Q: The target is a cytosolic fatty-acid binding proteins domain-containing protein from Noctuidae.

Target sequence: MAFLNKNYTFSKQENFDGFLKAVGIPDDKIAKLQNFAPDQKIVQDGDSYVIHTAGPEGPKQIKFQSGVEFDDVIGTDKTPIKTKYTVDGNTVIQNISSDKGSAVFKREFVGDDLIVTITSDKWDGVAKRYYKAA

Starting minibinder: GYLIFTYSVMAEFDSREDMLKFRDDQLEIVRDMKDSNKYGRILSMEIAMERLPDGTYVFSLRVTIRFRER

This is the structural model for those sequences.
Amino acid sequence: MAFLNKNYTFSKQENFDGFLKAVGIPDDKIAKLQNFAPDQKIVQDGDSYVIHTAGPEGPKQIKFQSGVEFDDVIGTDKTPIKTKYTVDGNTVIQNISSDKGSAVFKREFVGDDLIVTITSDKWDGVAKRYYKAA
Amino acid sequence: GYLIFTYSVMAEFDSREDMLKFRDDQLEIVRDMKDSNKYGRILSMEIAMERLPDGTYVFSLRVTIRFRER
Repeated sequence: MAFLNKNYTFSKQENFDGFLKAVGIPDDKIAKLQNFAPDQKIVQDGDSYVIHTAGPEGPKQIKFQSGVEFDDVIGTDKTPIKTKYTVDGNTVIQNISSDKGSAVFKREFVGDDLIVTITSDKWDGVAKRYYKAA
Repeated sequence: GYLIFTYSVMAEFDSREDMLKFRDDQLEIVRDMKDSNKYGRILSMEIAMERLPDGTYVFSLRVTIRFRER
């Protein structure tokens, strides 16, 4: 898998503010939150993967096994979620569920590009966030 | 001990206003990240803002922050 151990830096996005609004983020917080765009890197650790990125409080590591659901929190209010990452070739799909709805973050690694496509059961639109390998 | 962390972003914009808004949001994000740790300290900050010949605005930021883990 050619995407492993590569650092991806944010480049641009489409409609992420629409996604944030649809999932209930207040307008006064959307402007800043949509611009939170840390680097990300995925490495393999035995039968697990680790995402190295940042959260609001600094560095964050997310360790997962492909297809195995686990509990986590998301956002600055630390909303409880259940999440699952599925690795299939050059695609990593994250399913997120909570008592307030669900979302899918589909990571597609194509050449030096990472395209994150975001959908939700609370929204009939599509958001995209674009990253480039450093 | 200490953790040394690099936060970086790069983005393109059609307007200077959008680029400056993004810059201001990044500075607030970095400040909040540093302040989330009692011992947080910005070690370096590099900002570049450019306008390309085709009219595109490019912003980049690289910040190195020290945190205590324990």

A: Every structure and outcome here is a prediction, with no measurements behind it.

Q: With the starting design as the template, tell me whether Phe22Gln with Phe67Lys leaves binding better or worse.

A: Worse, by prediction. In the template, Phe22 on the binder's helix rests against target Phe10 and Asn35, while Phe67 on its third strand covers target Gly58 and Pro59. The mutant has no reliable bound structure, but trading two aromatic rings for flexible polar chains probably sacrifices packing. The template stays.

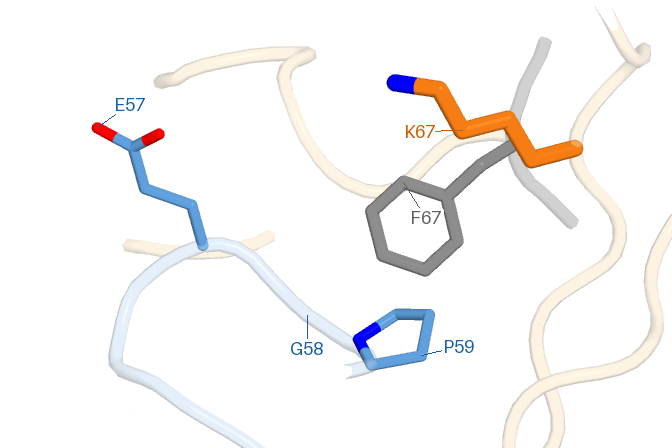
Phe67Lys is overlaid on the template's pose near target Glu57, Gly58 and Pro59, with the old side chain gray, the new one orange and target residues blue. Throughout, dashed lines are the polar contacts of just the one model drawn; the text follows the consensus of the predictions, so the two can differ.

Q: How does Phe22Tyr with Met33Ile look for binding?

A: Very poor; predicted binding deteriorates sharply. Tyrosine adds a hydroxyl to the ring beside target Phe10 and Asn35. Further along the helix, branched isoleucine replaces a methionine that reaches target Glu57 and Gly58. Either could spoil the fit, but the mutant cannot be placed with confidence, and neither mutation is kept.

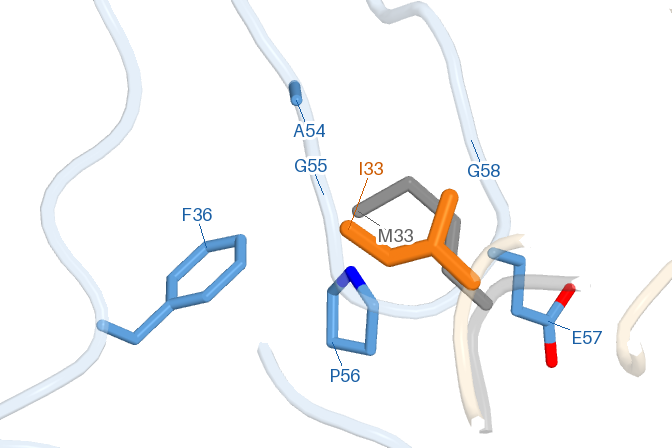
Met33Ile is shown with target Phe36 and the stretch from Ala54 to Gly58.

Q: Classify Val9Ala with Ile29Val as affinity-enhancing, affinity-reducing or neutral.

A: Strongly affinity-reducing, as modelled. Val9 on the binder's first strand touches target Ala37, and helix residue Ile29 lies against target Lys32 and Phe36. Both mutations remove carbon from these contacts and may leave gaps, although the new arrangement is uncertain. Both are dropped.

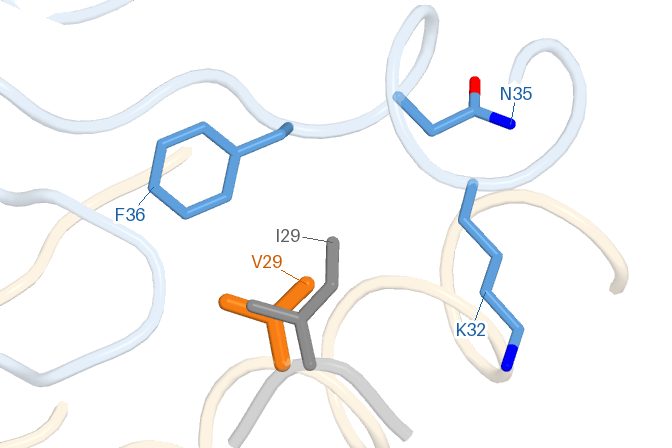
Ile29Val appears beside target Lys32, Asn35 and Phe36.

Q: Does Met33Arg alone bind better or worse than the template?

A: Far worse in the prediction, so methionine stays. Arginine might seem a natural partner for target Glu57, but no dependable pose emerges to support a salt bridge. Methionine's contact with target Glu57 and Gly58 is a packing one, which suggests that a bulky charged group is hard to accommodate there.

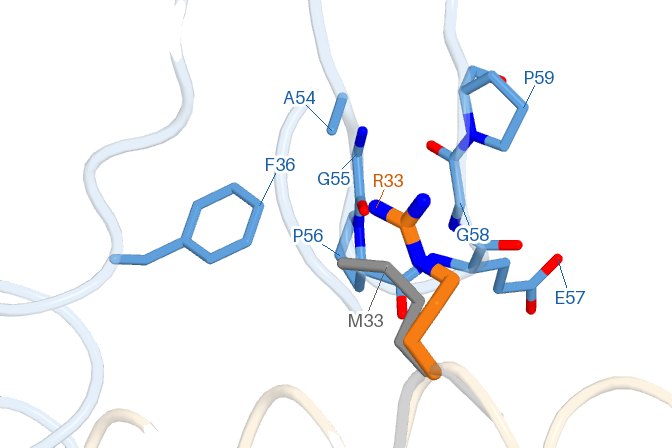
Met33Arg is overlaid on the template's pose, with target Phe36 and Ala54 through Pro59.

Q: How does Phe5Met with Met10Ala look?

A: Poor; computed binding weakens. Both sit on the first strand, where Phe5 presses against target Ala54 and Pro59, and Met10 only grazes target Thr9, Phe10 and Ser11. Losing the ring is a plausible cause, but the two effects cannot be separated and the mutant's placement is unclear. The template is unchanged.

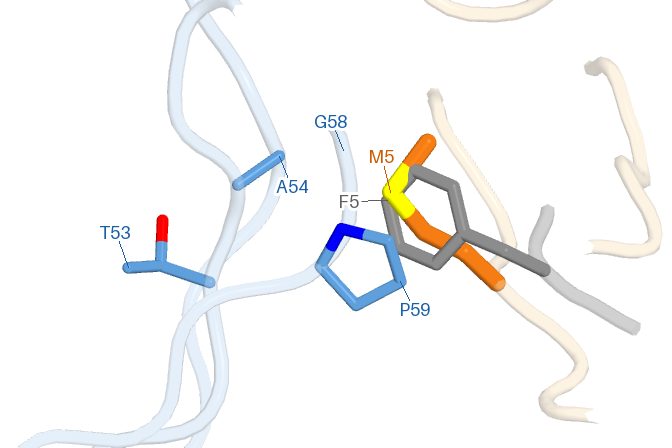
Phe5Met is shown with target Thr53, Ala54, Gly58 and Pro59.

Q: How would you classify Leu3Ala with Glu28Met?

A: Affinity-reducing in the model, so it is set aside. Leu3 on the first strand contacts target Pro59, while helix residue Glu28 lies along target Lys32 and forms a salt bridge with it. The new contacts are unresolved, but alanine has less reach, and neutral methionine cannot supply the charge pairing.

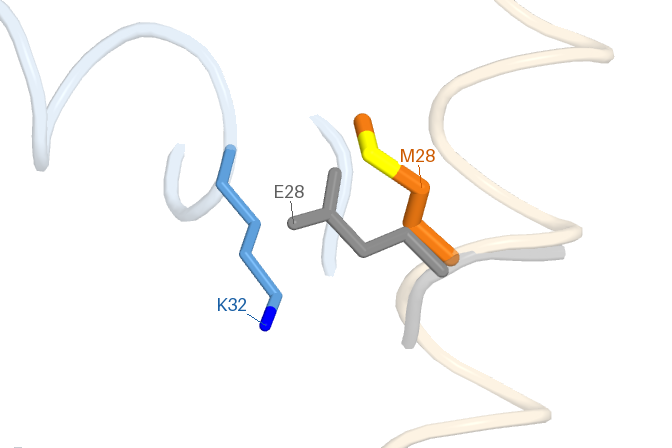
Glu28Met is drawn beside target Lys32.

Q: Tell me whether Val9Thr with Ser36Asn leaves binding better or worse.

A: Neither; predicted binding looks about equal. Threonine resembles valine in shape, and it replaces packing against target Ala37 with a hydrogen bond to that residue's backbone. On the binder's helix, Asn36 still touches target Glu57 but loses serine's hydrogen bond to its backbone. The changes may offset each other, or each may matter little. The template stays.

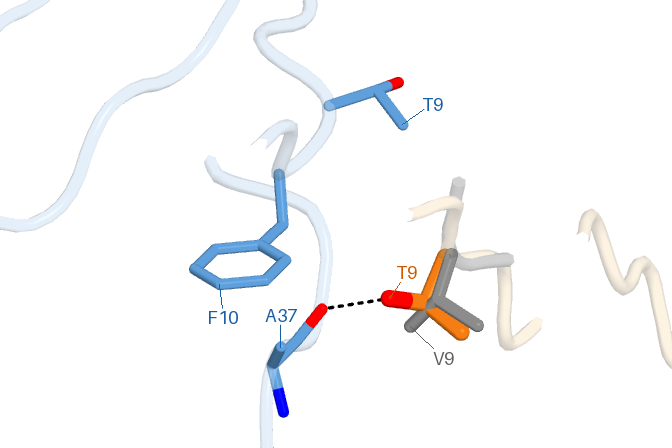
Val9Thr appears with target Thr9, Phe10 and Ala37.

Q: How does Ser8Val with Lys21Trp look for binding?

A: Very poor; binding is expected to fall steeply. Ser8 on the first strand hydrogen-bonds to target Asp39, which valine's side chain cannot do. Helix residue Lys21 only brushes target Ala31, and tryptophan adds considerable bulk there. Without a trustworthy pose, either could be responsible, and neither is retained.

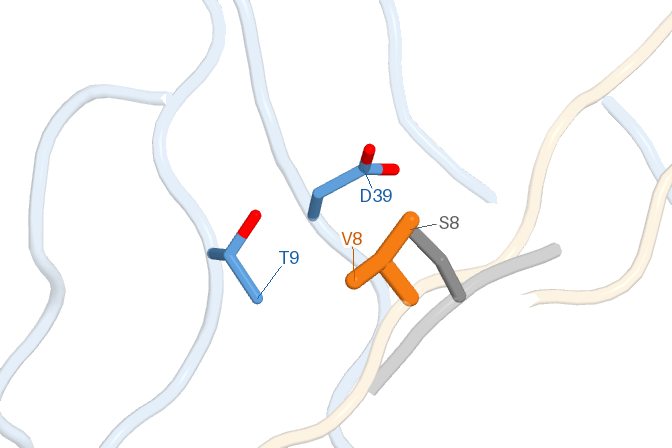
Ser8Val is shown near target Thr9 and Asp39.

Q: Classify the mutant carrying Ile29Met and Asp32Met.

A: Strongly affinity-reducing, by prediction. In the template, both helix positions engage target Lys32: Ile29 packs against it and target Phe36, while Asp32 forms a salt bridge. The mutant's geometry is uncertain, but it gives up a complementary charge and a branched shape, which extra greasy surface apparently cannot replace. It is dropped.

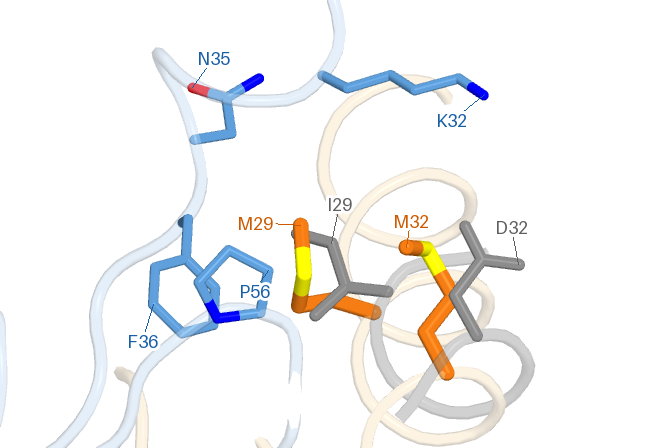
Ile29Met and Asp32Met are drawn with target Lys32, Asn35, Phe36 and Pro56.

Q: Is Glu12Gln better or worse than the template?

A: Worse, as computed, so glutamate remains. Glu12 on the first strand shares a backbone hydrogen bond with target Ser11, whereas Gln12 hardly reaches that residue. Binder Met33 also loses contact with target Glu57. Glutamine has the same backbone atoms, so the effect is presumably indirect, perhaps a shift in how the binder sits.

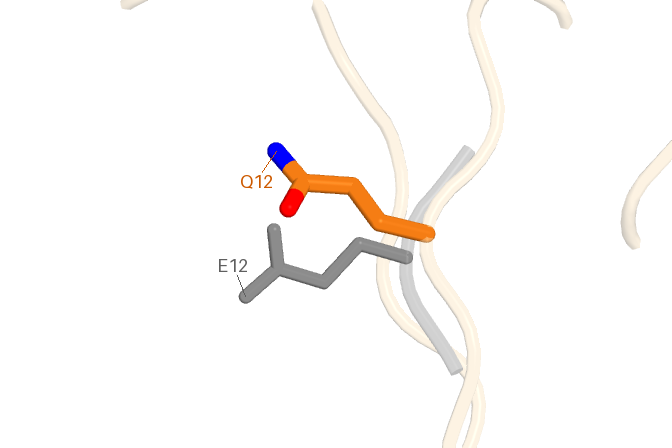
Glu12Gln is shown with no target residue close enough to be drawn.

Q: How does Ser8Arg with Gln26Thr look?

A: Very poor; modelled binding deteriorates greatly. The template's Ser8 hydrogen-bonds to target Asp39, and its helix residue Gln26 to the backbone of target Asn35. Arginine could pair with aspartate in principle but may be too long, while threonine may be too short for its partner. No reliable structure settles this, and the template stands.

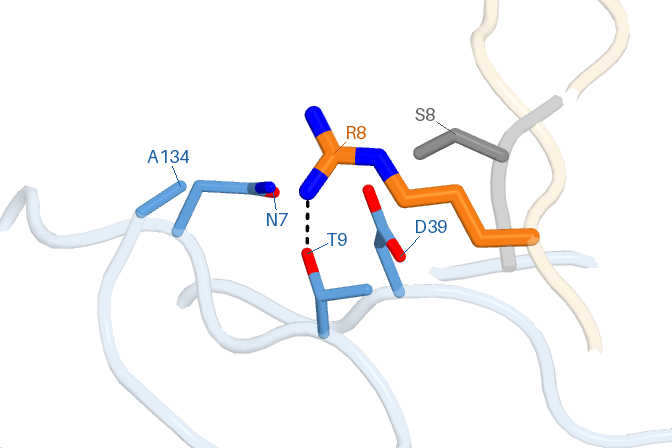
Ser8Arg appears with target Asn7, Thr9, Asp39 and Ala134.

Q: Is Phe5Pro with Met10Glu affinity-enhancing, affinity-reducing or neutral?

A: Affinity-reducing, the prediction says. Proline removes the aromatic ring lying against target Ala54 and Pro59, and it generally disrupts strand hydrogen bonding. Glutamate introduces charge where methionine skims target Thr9 through Ser11. These are only possible causes, since the mutant's position is poorly defined. Neither mutation carries forward.

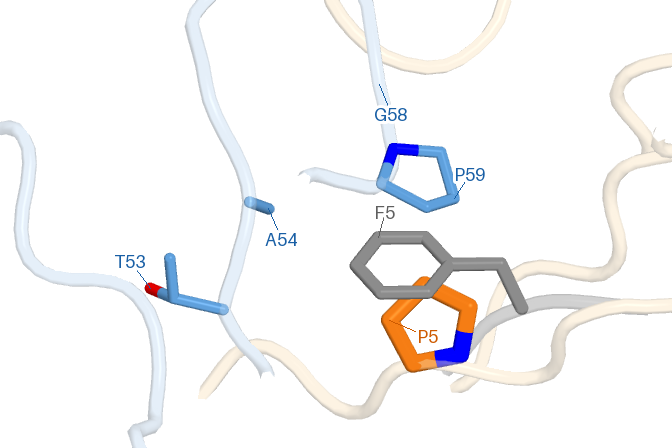
Phe5Pro is drawn near target Thr53, Ala54, Gly58 and Pro59.

Q: Tell me whether Ile29Phe leaves binding better or worse.

A: Better, by prediction, and this mutant becomes the template. Phenylalanine keeps isoleucine's contacts with target Lys32 and Phe36 and also reaches target Asn35. Its helix neighbours gain packing too, Asp25 against target Lys32 and Met33 against target Phe36.

Binder Ser8 loses its hydrogen bond to target Asp39, and Met33 its contact with target Glu57. The broad ring seems to fill the space where the target's helix runs into a loop well enough to outweigh those losses.

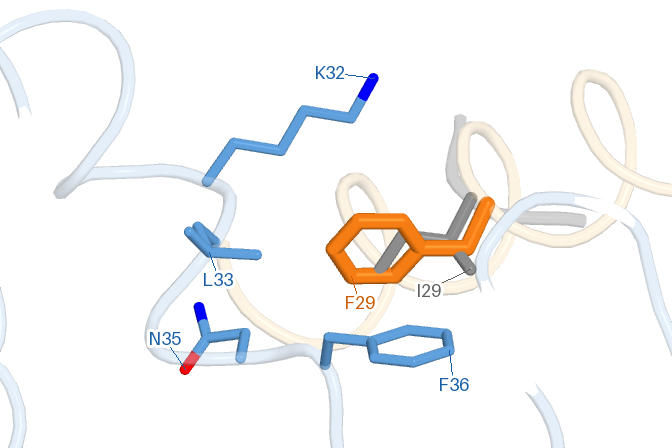
Ile29Phe is shown with target Lys32, Leu33, Asn35 and Phe36.

Q: How does Glu28Ala with Phe29Met look for binding?

A: Very poor; predicted binding drops far below the new template's. Alanine removes Glu28's salt bridge to target Lys32, and methionine lacks the flat ring that spans target Lys32, Asn35 and Phe36. The mutant has no convincing pose, but disturbing two contacts with the same lysine is plausibly costly. Glu28 and Phe29 stay.

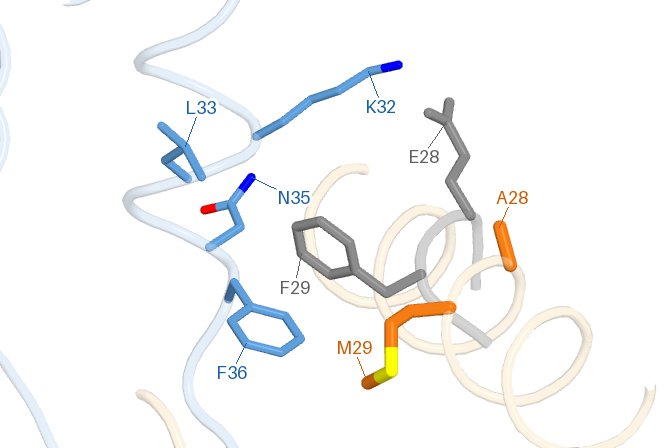
Phe29Met and Glu28Ala appear beside target Lys32, Leu33, Asn35 and Phe36.

Q: Classify the mutant with Ser36Ala and Glu46Arg.

A: Affinity-enhancing in the model, so both mutations enter the template. Binder Ala36 still rests on target Glu57. Serine's hydrogen bond to that residue's backbone disappears, but binder Asn37 in the adjoining loop now makes one. Binder Met33 also regains target Glu57, and Ser8 bonds to target Asp39 again.

Alanine favors helices and may help seat this end of the binder. Position 46, on the second strand, has no persistent target contact before or after, but an indirect contribution cannot be excluded.

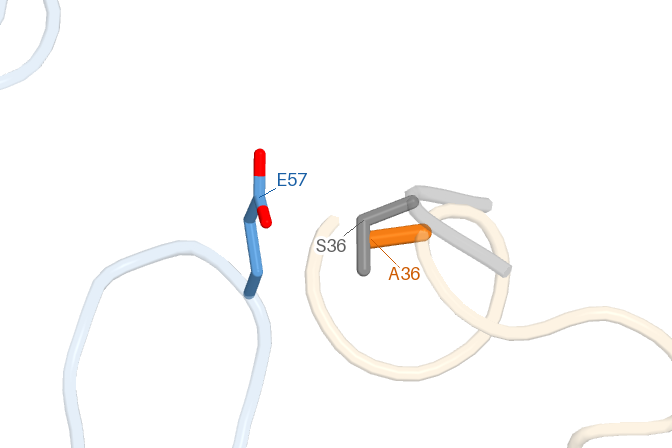
Ser36Ala is drawn next to target Glu57.

Q: Does Leu3Val with Arg68Glu leave binding better or worse?

A: Better, as computed, and both are carried forward. Binder Leu3 touches target Pro59, whereas the shorter Val3 makes no lasting contact. Position 68, on the third strand, has none as either arginine or glutamate. The contacts do not explain this gain, and neither mutation can take the credit alone.

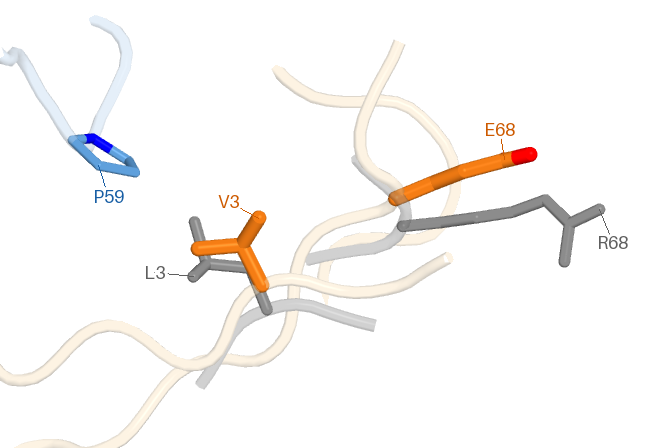
Leu3Val and Arg68Glu are shown with target Pro59.

Q: How does Ala11Leu with Phe29Ile look?

A: Very poor; expected binding deteriorates sharply, and the template is kept. Binder Ile29 holds target Lys32 and Phe36 but no longer reaches Asn35. On the first strand, Leu11 touches target Phe10 as alanine does, yet the backbone hydrogen bonds from binder Met10 to target Phe10 and from binder Glu12 to target Ser11 vanish, as does Val9's contact with target Ala37.

The larger leucine may pry the strands apart. New packing of binder Tyr7 on target Phe36 and binder Phe67 on target Gly58 does not compensate.

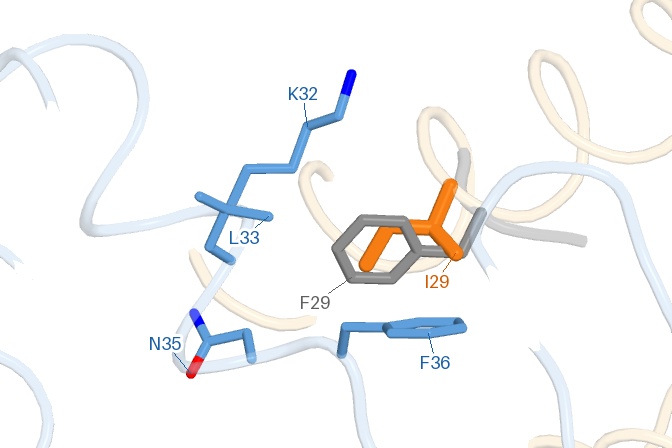
Phe29Ile from the double mutant appears with target Lys32, Leu33, Asn35 and Phe36.

Q: How would you classify Phe29Ile on its own?

A: Strongly affinity-reducing, by prediction, so Phe29 stays. Isoleucine again keeps target Lys32 and Phe36 while losing Asn35, and binder Met33 parts from target Phe36. This mutation suffices for a large loss even with the strand pairing intact, so the previous result cannot simply be blamed on Ala11Leu. The ring appears to support its neighbour's packing as well as its own.

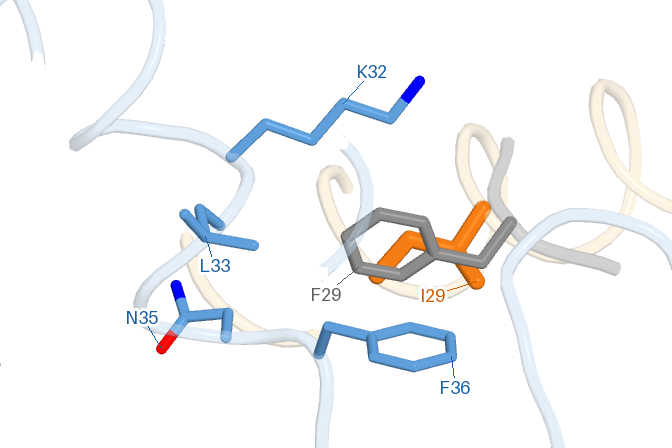
Phe29Ile alone is shown with target Lys32, Leu33, Asn35 and Phe36.

Q: Which design comes out best overall?

A: The template carrying Leu3Val, Ile29Phe, Ser36Ala, Glu46Arg and Arg68Glu. It is predicted to bind far better than the starting design, with a confidently modelled interface.

Final sequence: GYVIFTYSVMAEFDSREDMLKFRDDQLEFVRDMKDANKYGRILSMRIAMERLPDGTYVFSLRVTIRFEER

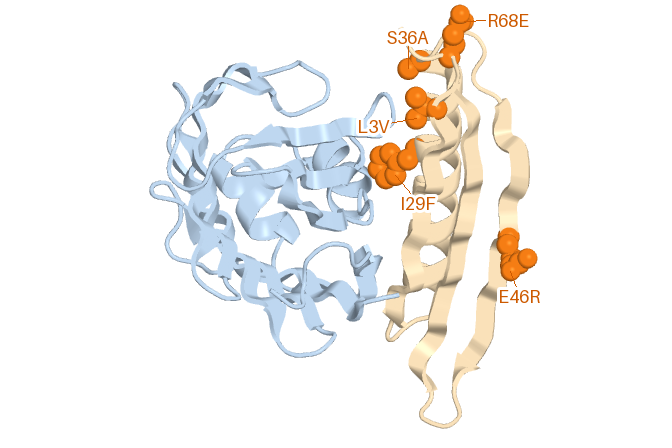
The whole final complex shows the target in pale blue and the binder in pale orange, with side chains that differ from the start as orange spheres.

Q: What does this target want from a binder?

A: Most clearly, the predictions favor phenylalanine at binder position 29, spanning target Lys32, Asn35 and Phe36. Around it, they favor acidic Glu28 and Asp32 for target Lys32, polar Asp25 and Gln26 to hydrogen-bond with target Asn35, and aromatic Phe22 against target Phe10. Flexible, uncharged Met33, small Ala36 and hydrogen-bonding Asn37 meet the target's Glu57 loop.

The favored first strand pairs its backbone with target Phe10 and Ser11 through binder positions 10 and 12, with small Ala11 between them and glutamate preferred over glutamine at 12. Binder Tyr7 and Val9 cover target Pro38 and Ala37, while the rings of Phe5 and Phe67 meet target Pro59.

The predictions argue directly against isoleucine at binder position 29 and arginine at 33. They also discourage removing the other interface phenylalanines, neutralizing the acids around target Lys32 or crowding the paired strand, though that advice rests on mutations made in pairs.